Target, a helix-hairpin-helix domain-containing protein from Phenylobacterium: MDLNTASVESMAKLVGLDRAYDLLLWRPYLDWSELGAVPGFGPALIAKLKTAGARIKLPGDPRTFCDQLNLPR

Starting binder, a nanobody: QWQLVESGGGLVQAGGSLRLSCTASGFTFSLYNMGWYRQTAGNEREWVALINYLGGTKYADSVKGRFTISRDNAKNTVYLQMNSLKPEDTAVYYCTARVLVSGTDFEAYWGQGTPVTVSS

Folding the sequences together gives this model.
């Protein structure tokens, strides 16, 4: 499950509906540490997500996180 | 062309305060989640704080209670108020902006960074 693209339904099965909507609000995630500060996301829930195969998939080249962005396409 | 410009960094003594600003252009600021990362030499960037487009905030444990993130959508600016500064807060601070564009696409932008040095 990719935390940036998973359906609300898929996320709700793991964290409950209210927390699934909180996850949507904070998208996109660039890093796991950002998730740990979302309300209700303590270390135990984070561990559960990782064990269930949750991941953070970033959009393309890491260099797009610099101040110079190539945008076409 | 989008732009994020950080300012407000500098040298401050431990226990002091600084306010960082990041002014955005080239995108619809009010729709973006905004935040700050920091980086010390030889380490990966570390998340510091985020503010969502509805004004909700969240913080890394290391800064909670000392730092406050805020935004002013009329000025296209996000702020980081840093109080009770410690030498461990010494880093280059980066502004970041992110938004979902459509379904599974998103944009993420970074500023150039503003250095902060906290002396003991």
């Amino acid at each position: 499950m990719d935390l940036n693209t998973a359906s609300v339904e898929s996320m709700a099965k793991l964290v409950g509906l209210d927390r699934a909507y909180d996850l949507l609000l904070w998208r996109p995630y660039l890093d796991w540490s950002e998730l740990g500060a979302v309300p209700g996301f303590g270390p135990a829930l984070i561990a559960k997500l990782k064990t269930a195969g949750a991941r953070i998939k970033l959009p393309g080249d890491p260099r797009t996180f610099c101040d110079q962005l190539n945008l076409p396409r | 062309q989008w732009q994020l410009v950080e300012s407000g960094g500098g040298l401050v003594q431990a226990g002091g305060s600084l306010r960082l600003s990041c002014t955005a252009s080239g995108f619809t600021f009010s729709l973006y989640n905004m935040g700050w990362y920091r980086q010390t030499a030889g380490n990966e960037r570390e998340w510091v704080a985020l503010i969502n487009y509805l004004g909700g905030t969240k913080y890394a444990d290391s800064v909670k209670g000392r730092f406050t993130i805020s935004r002013d959508n009329a000025k296209n600016t996000v702020y980081l108020q840093m109080n009770s500064l410690k030498p461990e807060d010494t880093a280059v601070y980066y502004c970041t902006a992110r938004v979902l564009v459509s379904g599974t696409d998103f944009e993420a932008y970074w500023g150039q960074g503003t250095p902060v040095t906290v002396s003991s």

The site centres on the target's stretch from L25 to P39, where helices flank a loop containing P28 and L30, and acidic E34 lies among largely nonpolar neighbours. The nanobody's CDR2 covers target L25 and W26, CDR3 lies along the loop, and framework residues reach target L30, E34 and A37. Numbering runs sequentially along each chain and follows no antibody scheme. All structures and outcomes here come from computed predictions, with no measured affinities behind them. Each step is compared with the reference, the best design so far.

Problem: What does R98Y/L100I, in CDR3, do to the starting design?

Solution: The modelled interface deteriorates, and the reference stays. Binder R98 lies against target P28 and L30, hydrogen-bonds to the P28 backbone and forms a salt bridge with E34, while binder L100 meets target R27. The variant cannot be placed reliably. Losing the salt bridge is a plausible cause, but the two changes are not separated.

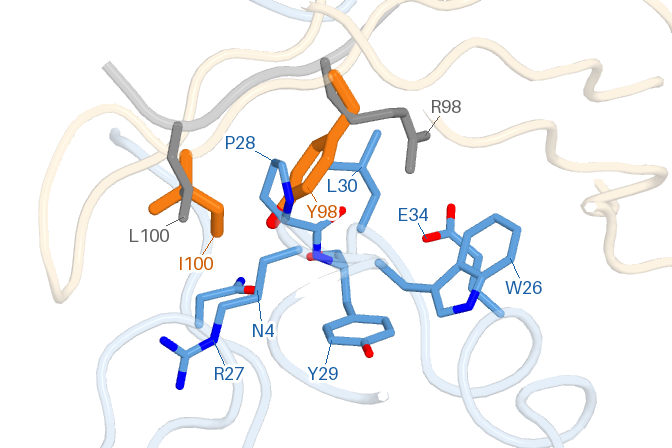
R98Y/L100I is overlaid on the reference pose near target R27, P28, L30 and E34, with old side chains gray, new ones orange and target residues blue. In every panel, a dashed line is a polar contact in that particular model; the text follows the consensus of the predictions, so the two can differ.

Problem: How does G56R/F106V, spanning CDR2 and CDR3, compare?

Solution: It ranks better and becomes the reference. Binder G56 only grazes target W26, whereas R56 lays its long side chain against L25 and W26. Binder V106 keeps the phenylalanine's contacts with target P28 and P59, gives up target L30 and L58, and adds N4. Either change could account for the gain.

Elsewhere, binder E44 reaches target P72, binder L54 leaves target L25, and binder N33 and R98 lose hydrogen bonds to the target backbone at L25 and P28, respectively.

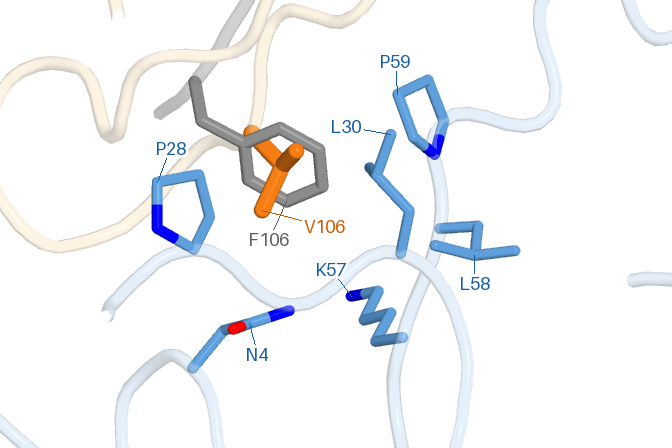
F106V is shown with target N4, P28, L30, L58 and P59.

Problem: What follows from V99N/S102G in CDR3?

Solution: The pair outperforms the reference in silico and is carried forward. Binder position 99 hardly touches target P28 before or after, position 102 has no lasting contact, and binder E44 loses target P72. These contacts do not explain the improvement.

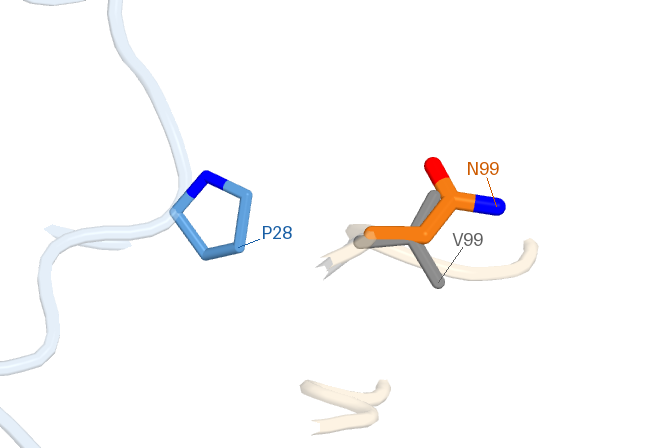
V99N appears beside target P28.

Problem: How does the design respond to V106D?

Solution: It ranks far worse. Binder V106 rests on target N4, P28 and P59, while the aspartate variant has no dependable pose. A likely reason is that a carboxylate sheds water at a cost that two proline rings cannot repay.

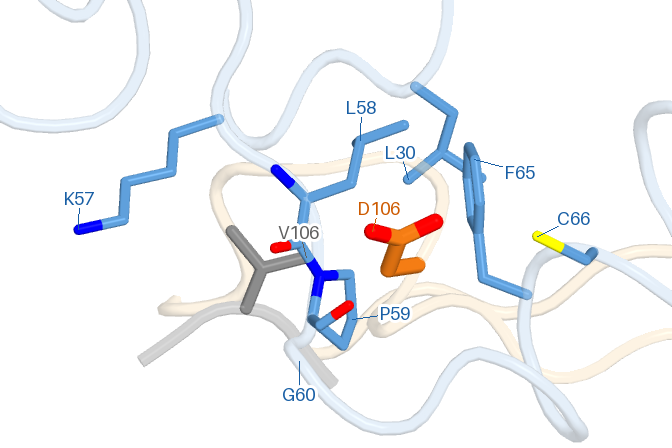
V106D is overlaid on the reference pose near target L30, K57, L58 and P59.

Problem: What is the effect of R98L alone?

Solution: The modelled interface deteriorates sharply, and no convincing complex emerges. Leucine could in principle cover target P28 and L30, but it cannot reproduce arginine's salt bridge to E34 or its hydrogen bond to the P28 backbone, which is present again in this reference. Nonpolar bulk alone seems insufficient here.

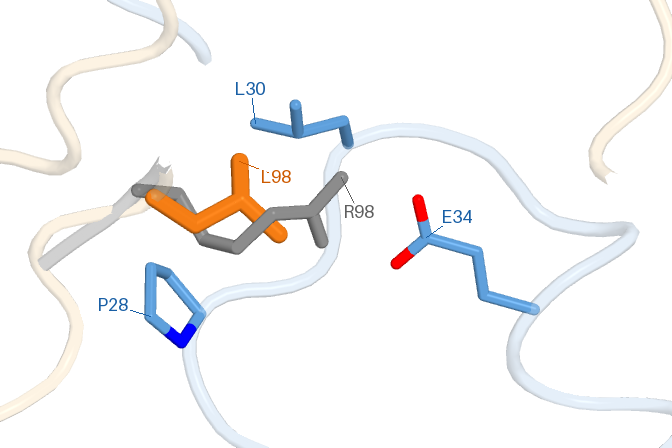
R98L is overlaid on the reference pose beside target P28, L30 and E34.

Problem: Where does R98K/G103K rank?

Solution: It ranks worse than the reference. Binder K98 keeps the same packing, hydrogen bond and salt bridge, and CDR3 position 103 still only brushes target N4 and T5. The contacts leave the decline unexplained. Arginine's flat, branched tip may fit better than lysine's amine, but G103K could also be responsible.

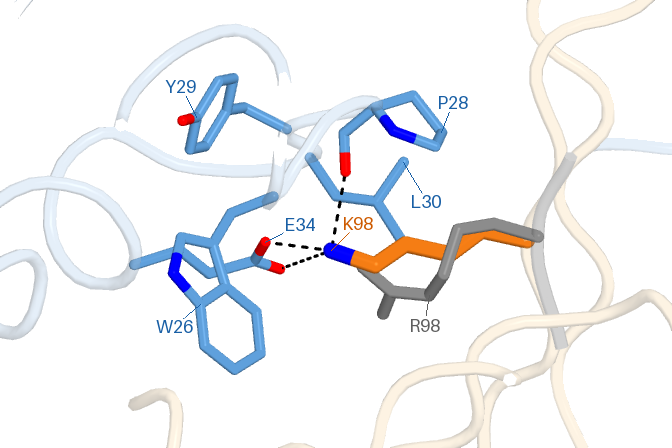
R98K is shown among target W26, P28, L30 and E34.

Problem: What happens with V106W?

Solution: This change underperforms in silico. Binder W106 retains target N4, P28 and P59 and adds target L30 and L58, but binder L100 loses its contacts with target N4 and P28. The large ring may gain its surface at a neighbour's expense.

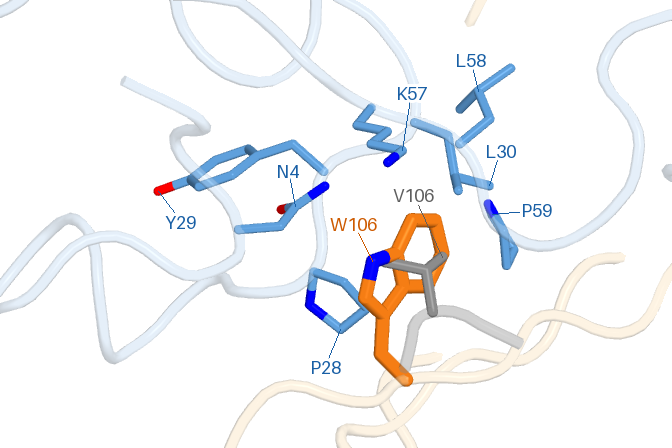
V106W appears with target N4, P28, L30, L58 and P59.

Problem: How does K58W, in CDR2, fare?

Solution: It ranks worse. Binder K58 lies across target W26, A37 and V38 and hydrogen-bonds to the E34 backbone. Tryptophan keeps W26 and A37 and reaches P39, but loses V38 and the hydrogen bond. Its rigid ring may fit this patch less closely than a flexible chain.

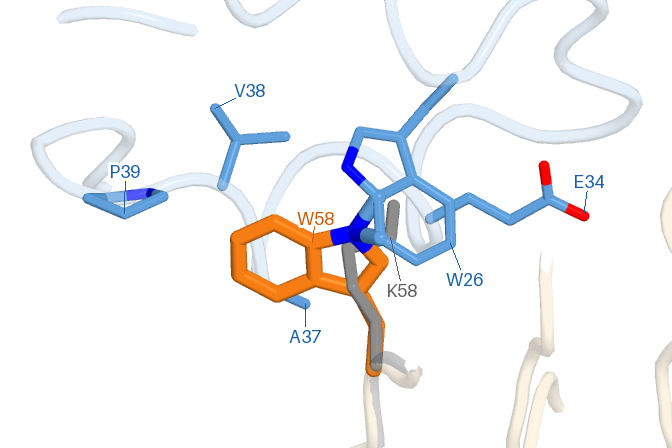
K58W is shown with target W26, E34, A37, V38 and P39.

Problem: How does K58L fare at the same position?

Solution: The modelled interface improves greatly, making this the new reference. Binder L58 holds target W26, A37 and V38, although the hydrogen bond is gone. The patch is nonpolar, so leucine probably supplies the useful packing without the cost of partly burying lysine's charge. A hydrogen bond can be worth giving up.

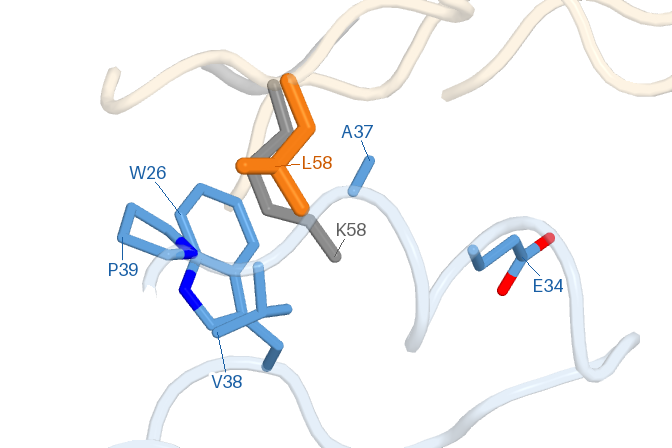
K58L is shown with target W26, E34, A37, V38 and P39.

Problem: What does R98L do in this new reference?

Solution: Again it ranks far worse. Binder R98 now lacks the backbone hydrogen bond but still covers target P28 and L30 and pairs with E34, and the leucine variant finds no reliable placement. This points to the salt bridge as more important than that hydrogen bond.

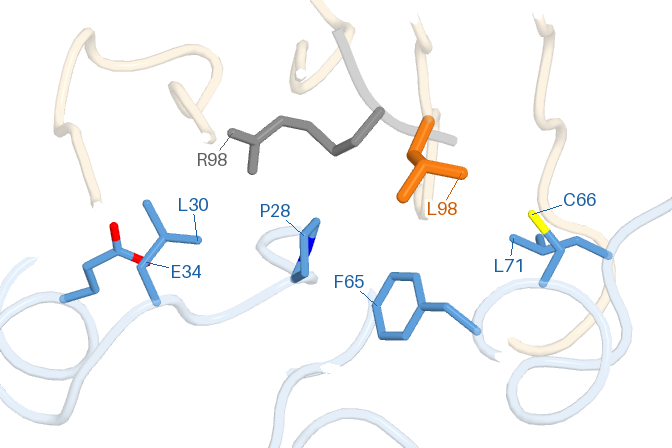
R98L appears with target P28, L30, E34, F65, C66 and L71.

Problem: What comes of N99E/G103E in CDR3?

Solution: The pair underperforms in silico. Both positions stay at the fringe, with binder E99 grazing target P28, and binder E103 grazing target T5 but no longer N4. Binder Q39 and R45 gain contacts with target P72, and binder W110 with target F65, so lost packing is no obvious explanation. The added negative charge may be unfavourable.

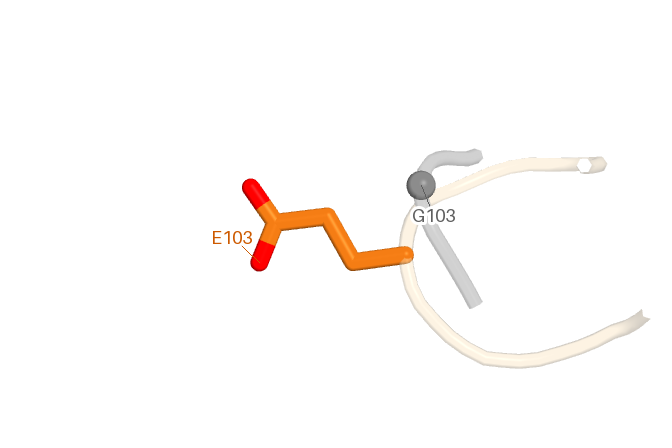
G103E is shown with no target residue near enough to draw.

Problem: How does Y59Q/R98H, in CDR2 and CDR3, compare?

Solution: The modelled interface deteriorates severely, leaving no trustworthy pose. In the reference, binder Y59 scarcely meets target A37, whereas binder R98 pairs with target E34. Histidine is shorter and mostly uncharged at neutral pH, so R98H is the likelier cause, though this step does not isolate it.

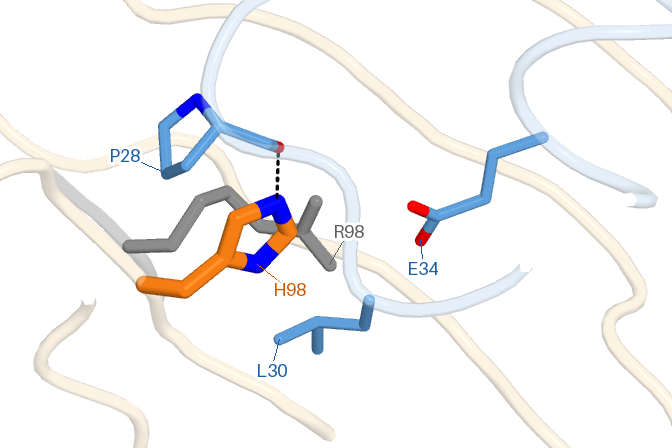
R98H appears beside target P28, L30 and E34.

Problem: What is the result of L58I/A108M?

Solution: It ranks far worse. Binder I58 still meets target W26, A37 and V38, and binder M108 in CDR3 meets target L30 as alanine does, but the pose shifts. Binder N33 and L54 regain target L25, binder Y37 gains target L30, and binder L100 loses target N4. Isoleucine's branching near the backbone or methionine's extra length could be pushing the nanobody out of position.

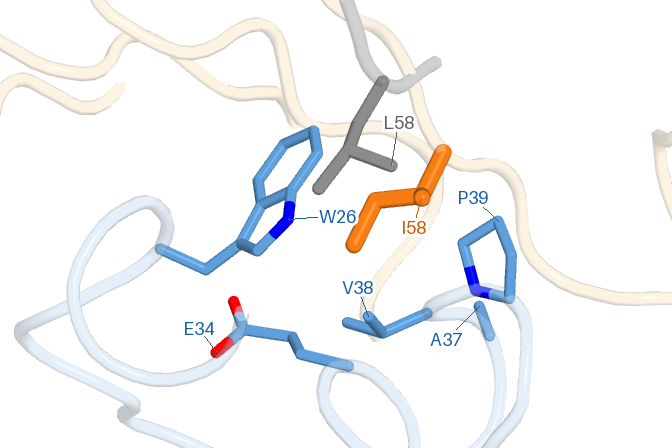
L58I is shown with target W26, A37 and V38.

Problem: Where does L58D/N99G leave the design?

Solution: It underperforms by a wide margin in silico, and its placement is uncertain. Aspartate would put a charge where binder L58 covers nonpolar target W26, A37 and V38. Glycine at the peripheral position 99 might also loosen CDR3, so the blame cannot be assigned to one change.

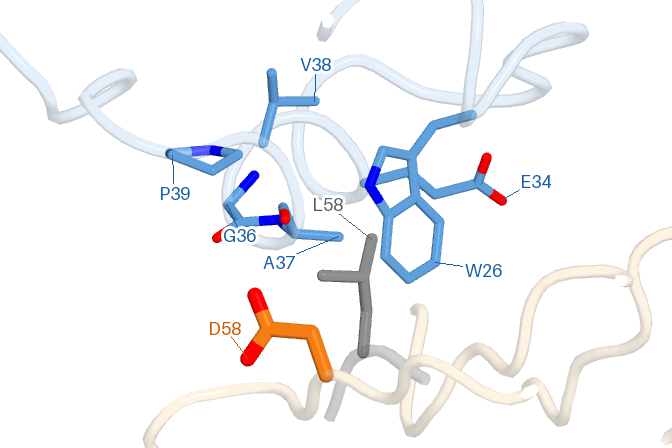
L58D appears among target W26, E34, A37 and V38.

Problem: What does N52D/Y59N, in CDR2, do?

Solution: The modelled interface deteriorates. Binder position 52 still rests on target W26, position 59 still skims target A37, and binder W110 gains target F65. The contacts give no clear cause, although a carboxylate against the tryptophan ring could be less favourable than a neutral amide.

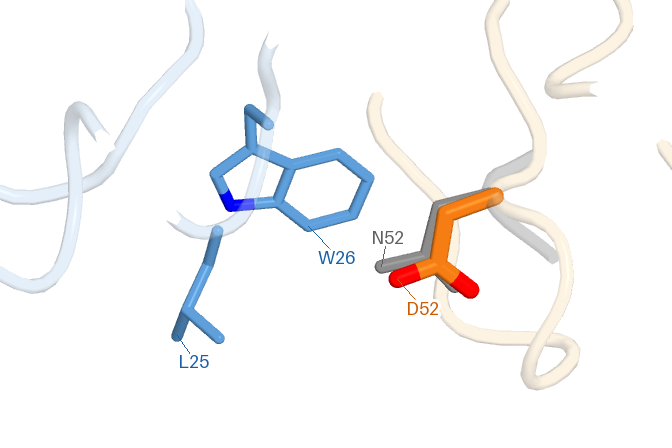
N52D is shown beside target L25 and W26.

Problem: How does N99E perform on its own?

Solution: It ranks worse, so N99 stays. Either side chain makes only glancing contact with target P28. This step shows that N99E is detrimental without G103E, perhaps through charge or loop shape, but the contacts do not say why.

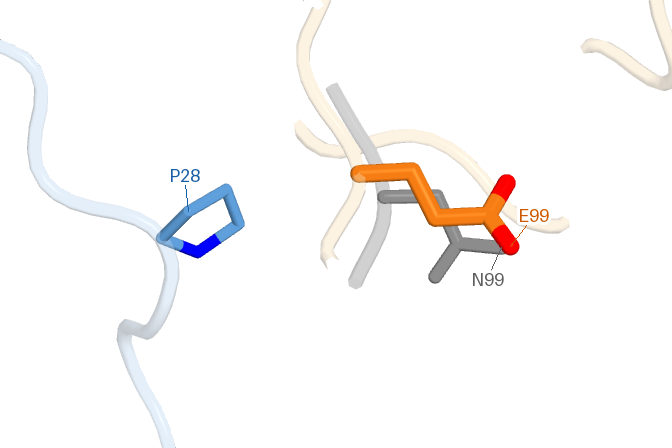
N99E appears beside target P28.

The best design overall carries G56R/K58L/V99N/S102G/F106V. It ranks far better than the start, and its interface is predicted with moderate confidence.

Final sequence: QWQLVESGGGLVQAGGSLRLSCTASGFTFSLYNMGWYRQTAGNEREWVALINYLGRTLYADSVKGRFTISRDNAKNTVYLQMNSLKPEDTAVYYCTARNLVGGTDVEAYWGQGTPVTVSS

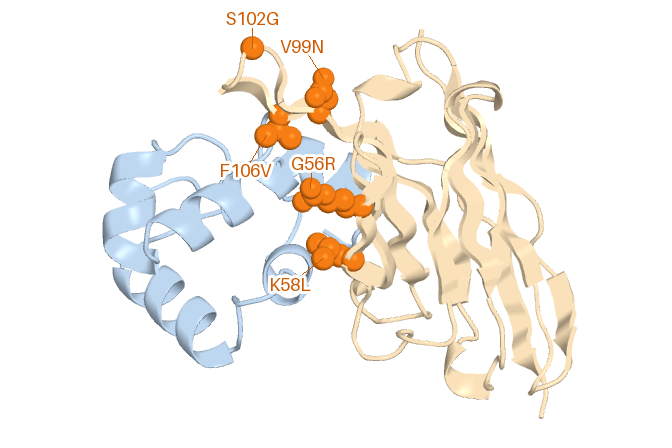
The whole final complex shows the target in pale blue and the binder in pale orange, with side chains that differ from the start as orange spheres.

Against this target, the predictions favor a salt bridge surrounded by closely fitting nonpolar side chains. Binder position 98 does best with arginine, which covers target P28 and L30 and pairs with E34. Position 58 does best with leucine against target W26, A37 and V38, the only gain traced to a single change. Position 106 prefers compact valine to tryptophan or aspartate beside target P28 and P59.

Around these, binder L50, N52 and R56 cover target W26, binder L100 lies on target N4, R27 and P28, and binder A108 and W110 meet target L30. Binder N33, Y37 and W47 add hydrogen bonds and packing but are untested. R56, N99 and G102 belong to the favored design, though each arrives as half of a pair.

The predictions argue against replacing binder R98, placing tryptophan at 58 or 106, and combining I58 with M108. They also disfavor added acidic residues, directly at 99 and 106 and within paired changes at 52, 58 and 103. Extra contacts alone do not ensure a better modelled interface, and the shape and charge of each side chain appear to matter more.